# Substitutions in a nanobody against a putative quinol monooxygenase

The target is a putative quinol monooxygenase from Mucilaginibacter: MKKTNKVTVLAEYTILPGFEKEVMEAAEIVWLETLKEPGCESYFFTTRKESPNAVFCYEVFRSQAEFDQHLSADYTQDFLEKLKGKVEGGVRKTTFVEDFEHTIN

The starting nanobody, numbered sequentially like the target, is: QVQLQESGGGLVQAGGSLRLSCAASGIVDEILLMAWYRQTPGKQRERIAIIFSSGSTQYVDSVKGRFTISRDDAKNTMYLQMNSLIPEDTAVYYCNLLALENGVYDIFWGRGTQVTVSS

Nothing here was measured: all structures and binding effects are computational predictions.

## 1. L98A/G103D/V104I

In the binder's CDR3, L98 touches target L71, G103 makes a backbone hydrogen bond with target K93, and V104 rests against target G90 and R92. Is a gain, a loss or no change predicted from L98A/G103D/V104I?

A large predicted loss, so the starting design remains the parent sequence. The mutant has no reliable placement on the target. Alanine may be too short to reach L71, but this mutant alone cannot separate the substitutions.

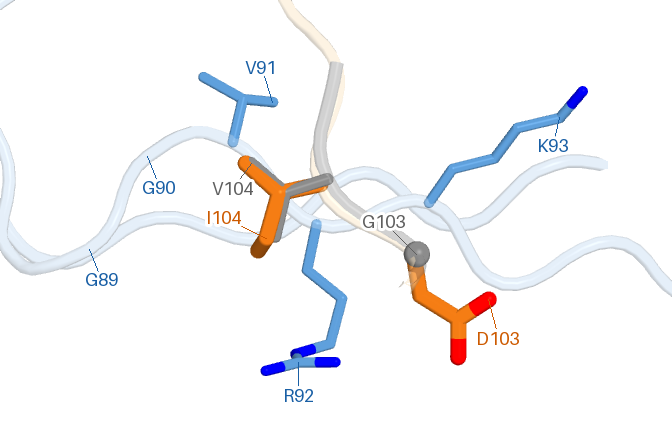
G103D and V104I beside target G89 to K93, with old side chains gray, new ones orange and target residues blue. The close-ups each come from a single predicted structure, whose polar contacts are dashed; only those that persist from model to model count as bonds in the text.

## 2. G103D/V104I

Binder G103 and V104 lie along the target's G90 to K93 stretch. With L98 retained, will G103D/V104I let the modelled binder engage more strongly?

Yes, more strongly, and this mutant becomes the parent sequence. D103 keeps the backbone bond to target K93, while the larger I104 adds contact with target V91. That packing may help, though neither substitution is tested alone. The comparison does implicate L98A in the previous loss.

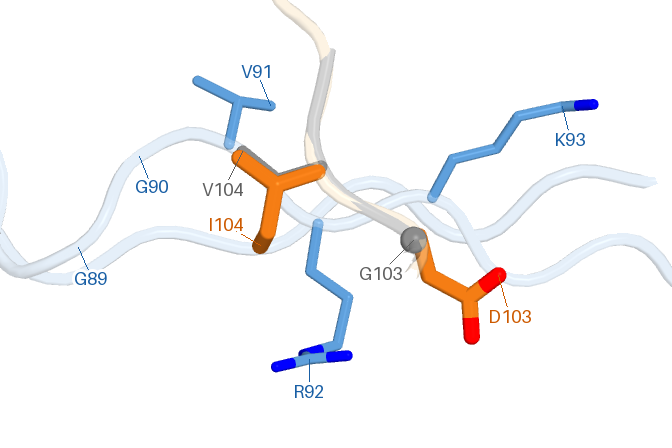
G103D and V104I beside target G89 to K93.

## 3. L100W

Binder L100, in CDR3, leans on target K93. Is L100W likely to be harmful to binding?

Yes, it is predicted to be very harmful and is dropped. No dependable complex emerges, so contacts cannot explain the result. Tryptophan may simply be too bulky here.

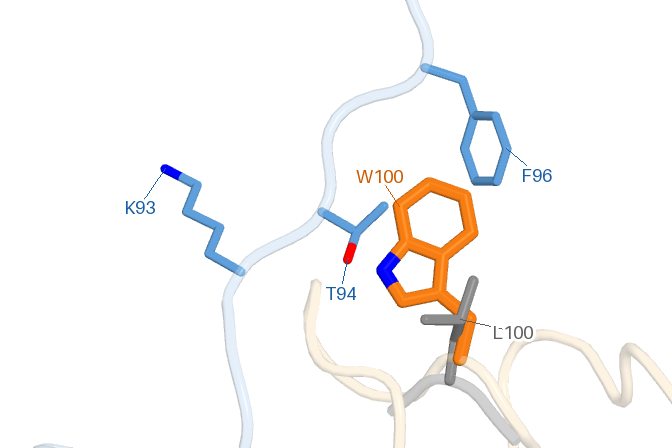
L100W near target K93, T94 and F96.

## 4. L32M/F52H

Binder L32 in CDR1 touches target L71, and F52 in CDR2 covers target D68 and S72. What does L32M/F52H do to predicted binding?

It impairs predicted binding, and the parent sequence stays. M32 reaches target K93 as well as L71, but H52 touches only D68, and binder I107 loses target Q77. New hydrogen bonds, from binder S54 to D68 and binder Q58 to S72, apparently do not compensate. Either substitution could be responsible.

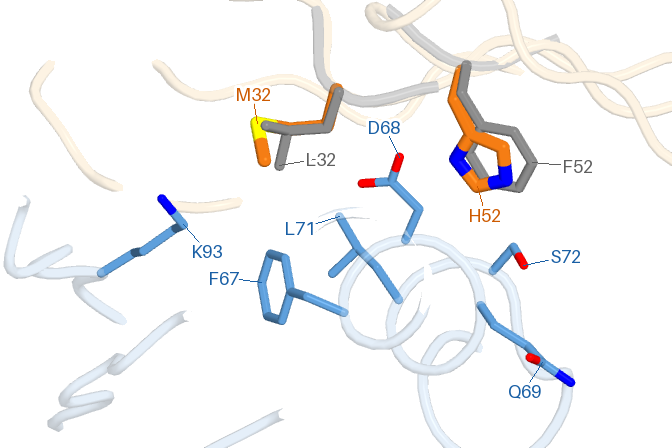
L32M and F52H with target D68, L71, S72 and K93.

## 5. I50L

Binder I50, in CDR2, sits against target S72. Does the model give a gain, a loss or no change for I50L?

Essentially no change, and I50 is retained. L50 only grazes S72, which suggests that this contact contributes little.

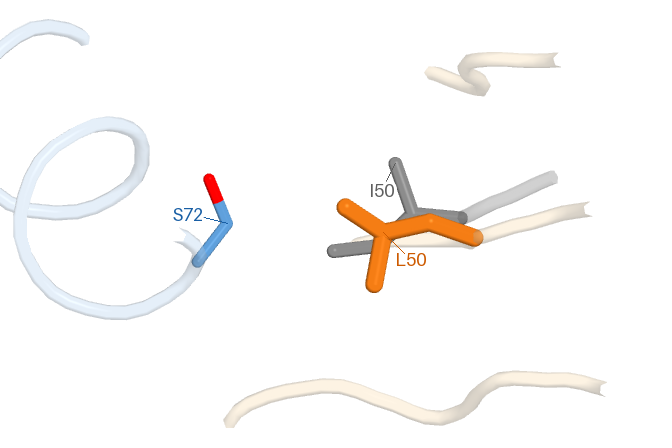
I50L beside target S72.

## 6. F52P

The ring of binder F52 spans target D68 and S72. Will F52P let the binder engage more strongly in the model?

No, less strongly, so it is set aside. P52 keeps D68 but loses S72. Binder S54 gains a hydrogen bond to D68, while binder Y105 and I107 lose target L71 and Q77 respectively. Without the broad aromatic ring, the nanobody probably sits differently.

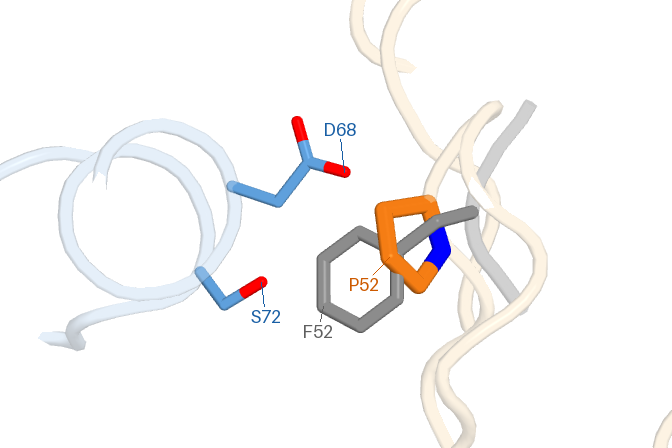
F52P beside target D68 and S72.

## 7. N102T

Binder N102, in CDR3, hydrogen-bonds to target R92 through its backbone. Is N102T expected to harm binding?

No, it is likely neutral, and the parent sequence stays. T102 makes the same bond, presumably because it does not require a particular side chain.

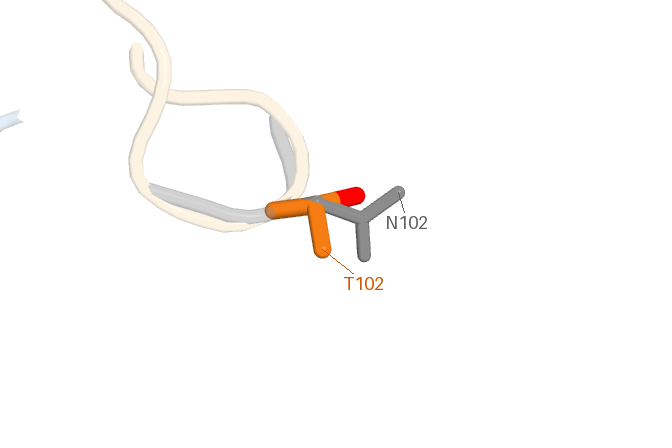
N102T, with no target residue close enough to be drawn.

## 8. L32M/F52G/I104V

Binder L32 touches target L71, F52 meets target D68 and S72, and I104 lies along target G90 to R92. How does L32M/F52G/I104V affect computed binding?

It severely impairs computed binding and is discarded. The model cannot position this mutant with confidence. Removing the ring at 52 while shortening 104 plausibly weakens separate patches at once, but the individual effects are unresolved.

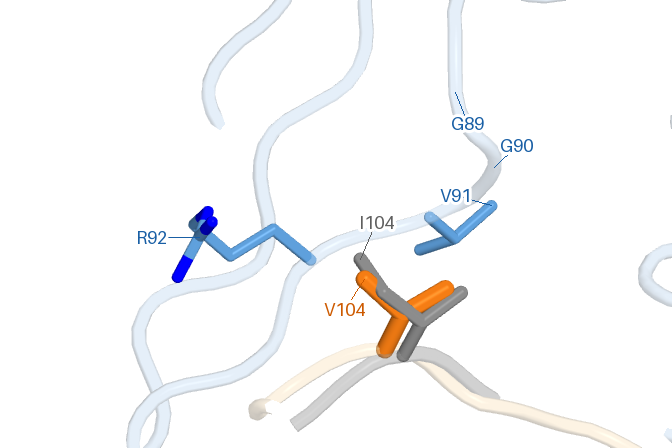
I104V beside target G89 to R92.

## 9. L33H/I50D

Binder L33 in CDR1 contacts target L71 and S72, and I50 also meets S72. Should we expect a gain, a loss or no change from L33H/I50D?

Little predicted change, and neither substitution is kept. H33 touches only S72, D50 hardly reaches it, and binder Y105 loses L71. The contacts do not explain why these losses are tolerated.

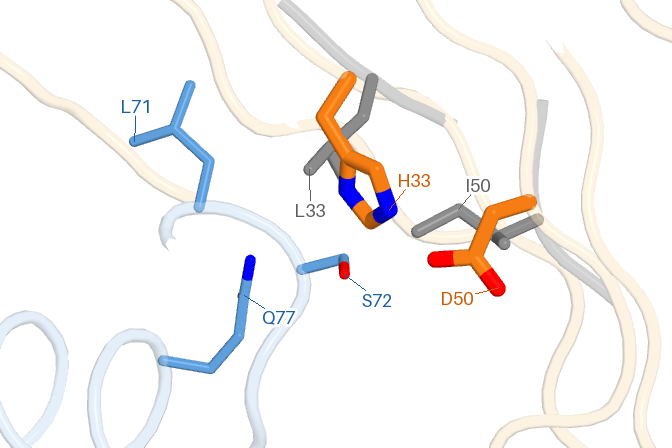
L33H and I50D near target L71, S72 and Q77.

## 10. L33F

Binder L33 rests on target L71 and S72. Is L33F predicted to let the binder engage more strongly?

Yes, more strongly, and it joins the parent sequence. F33 keeps both contacts and extends to target Q77. Binder framework residue Y37 gains hydrogen bonds to target D74 and Q77, although binder L32 loses L71. The larger ring probably fills this helical surface better.

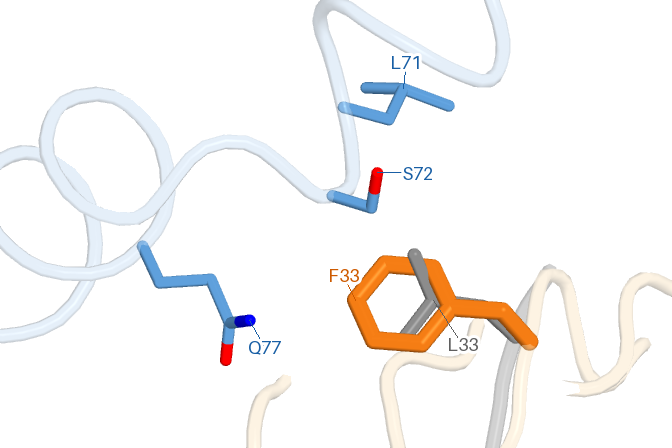
L33F with target L71, S72 and Q77.

## 11. Y105N

Binder Y105, in CDR3, nestles among target L71, L80, V91 and K93 and pairs its backbone with V91. Is Y105N likely to hurt binding?

Yes, the predicted harm is large, so Y105 stays. N105 keeps the backbone bond and K93 but loses the hydrophobic packing, and binder L100 also loses K93. New salt bridges, from binder D103 to target R92 and binder D106 to target K84, seem unable to replace a buried ring.

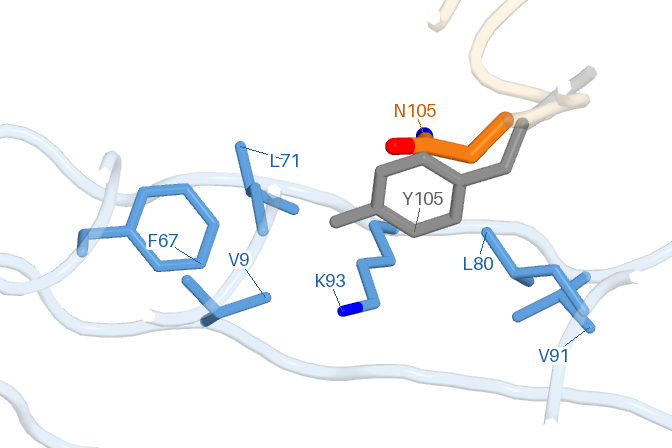
Y105N among target V9, F67, L71, L80, V91 and K93.

## 12. N102D

Binder N102 meets target R92 through a backbone hydrogen bond. What is N102D predicted to do to binding?

It leaves predicted binding about unchanged and is not adopted. D102 keeps the bond but forms no salt bridge with the arginine. As with threonine, the side chain seems to matter little.

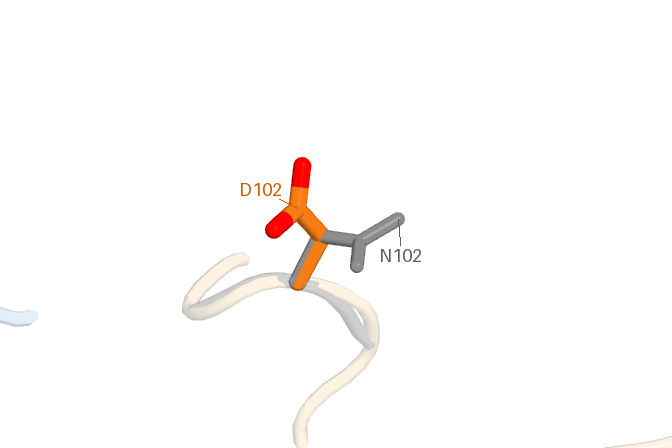
N102D, with no target residue near enough to be shown.

## 13. Y105R

Binder Y105 fills the space between target L71, L80, V91 and K93. Is the prediction for Y105R a gain, a loss or no change?

A large predicted loss, and the parent sequence stands. Like asparagine, arginine retains the backbone bond and K93, and the salt bridge from binder D106 to target K84 appears again. The hydrophobic contacts vanish despite arginine's length, suggesting that this site needs a broad, largely nonpolar side chain.

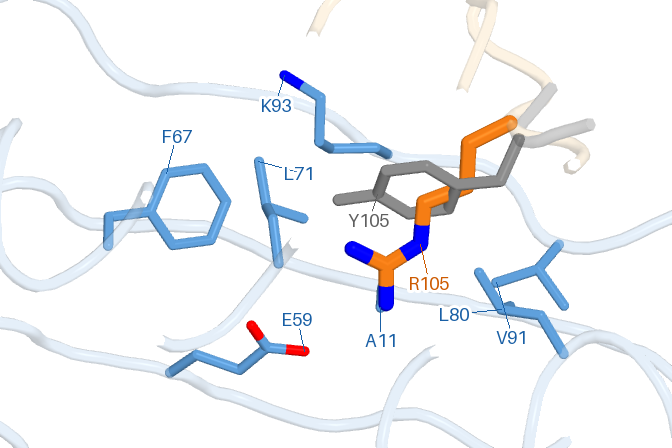
Y105R with target F67, L71, L80, V91 and K93.

## 14. N96I

Binder N96, at the base of CDR3, hydrogen-bonds to target Q77. Will N96I give stronger modelled engagement?

No, much weaker, and N96 is retained. Isoleucine scarcely touches Q77 and has no polar side-chain group to offer it. The glutamine probably needs a hydrogen-bonding partner here.

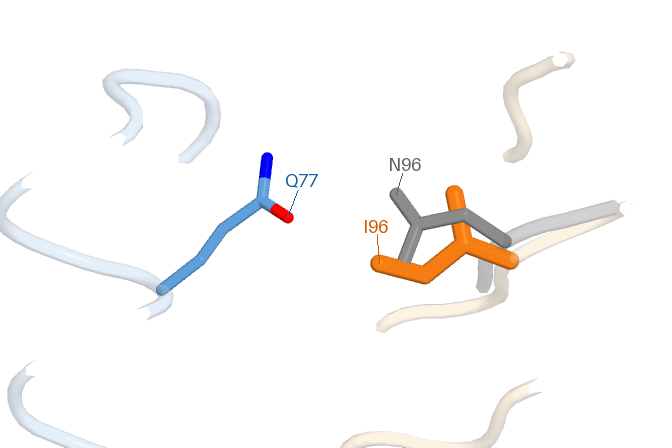
N96I beside target Q77.

## 15. F52L

Binder F52 lies against target D68 and S72. Is F52L likely to be detrimental?

Yes, it is predicted to be very harmful and is rejected. L52 only brushes both residues, and the interface shifts. Binder R47 gains a salt bridge to target D74 as Y37 loses its bond there, and I50 meets target S72. Binder L98 trades target L71 for L80, and I107 loses target Q77. Together with the other replacements at 52, this suggests that phenylalanine's size and flat shape matter beyond hydrophobicity.

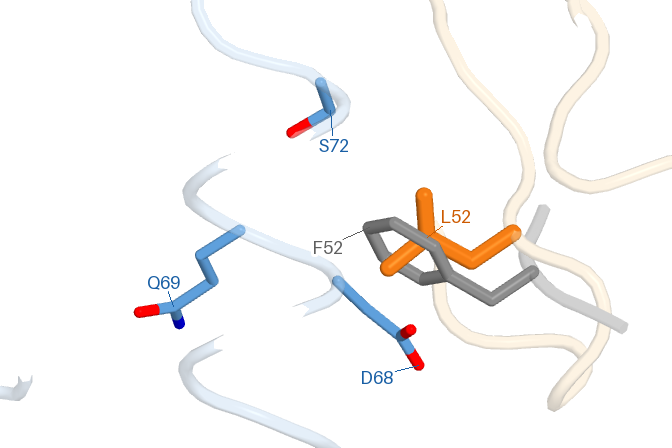
F52L near target D68, Q69 and S72.

## 16. Q58E/L98M/A99G

Binder Q58 in CDR2 hydrogen-bonds to target Q69, L98 touches target L71, and A99 has no lasting target contact. What does Q58E/L98M/A99G do to modelled binding?

It enhances modelled binding, and all three substitutions enter the parent sequence. E58 keeps the Q69 bond, M98 reaches target Q77 and L80 as well as L71, and G99 makes no persistent contact. Binder D106 gains a salt bridge to target K84. Flexible methionine may fit between the helices better, but no substitution can be credited alone.

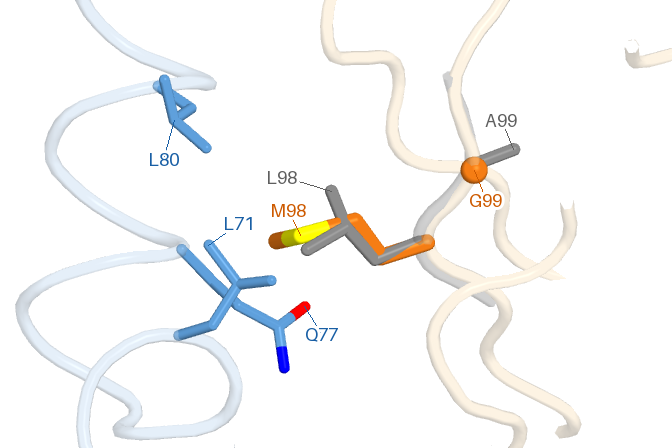
L98M and A99G with target L71, Q77 and L80.

## 17. I107Y

Binder I107, in CDR3, contacts target Q77, L80 and E81, and its backbone hydrogen-bonds to target K84. Is a gain, a loss or no change expected from I107Y?

A large predicted loss, so I107 stays. Y107 touches L80, E81 and K84 and hydrogen-bonds to E81, but gives up Q77 and the backbone bond. Binder F33 also loses Q77, D106 its K84 salt bridge, and W109 its E81 bond. The bulky ring probably disturbs its neighbours.

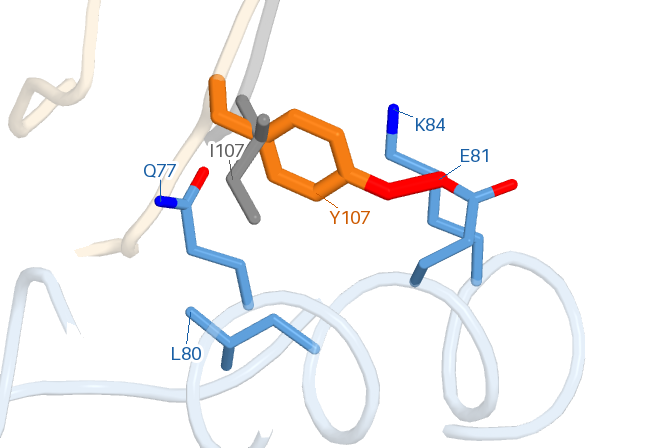
I107Y with target Q77, L80, E81 and K84.

## What does this target want from a binder?

The best design carries L33F/Q58E/L98M/A99G/G103D/V104I, with a confidently modelled interface and far better predicted binding than the start: QVQLQESGGGLVQAGGSLRLSCAASGIVDEILFMAWYRQTPGKQRERIAIIFSSGSTEYVDSVKGRFTISRDDAKNTMYLQMNSLIPEDTAVYYCNLMGLENDIYDIFWGRGTQVTVSS

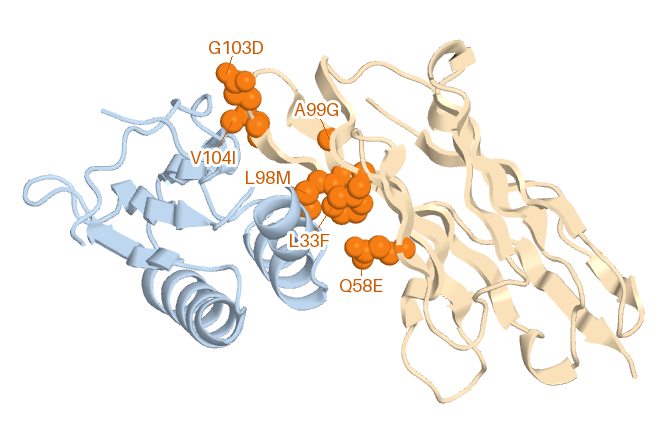
The final complex, with the target pale blue, the binder pale orange and the changed side chains as orange spheres.

The predictions favor close-fitting nonpolar side chains over the target's L71 and L80 patch: tyrosine at binder 105, phenylalanine at 33, methionine or leucine at 98, and isoleucine at 107. They also favor phenylalanine at binder 52, across target D68 and S72.

Along the target's V91 to K93 strand, they favor backbone hydrogen bonds from binder 102, 103 and 105, with leucine at 100 and the D103/I104 pair. Target Q77 appears to need a polar partner at binder 96, and bonds from binder Y37, R47, E58, D106 and W109 surround the packed center. Binder positions 50 and 102 tolerate the replacements tried.

The predictions argue against shrinking binder 98 to alanine, replacing the rings at 52 or 105, making 96 nonpolar, or putting large aromatics at 100 or 107. In these models, extra hydrogen bonds and salt bridges do not make up for losing a well-fitted ring.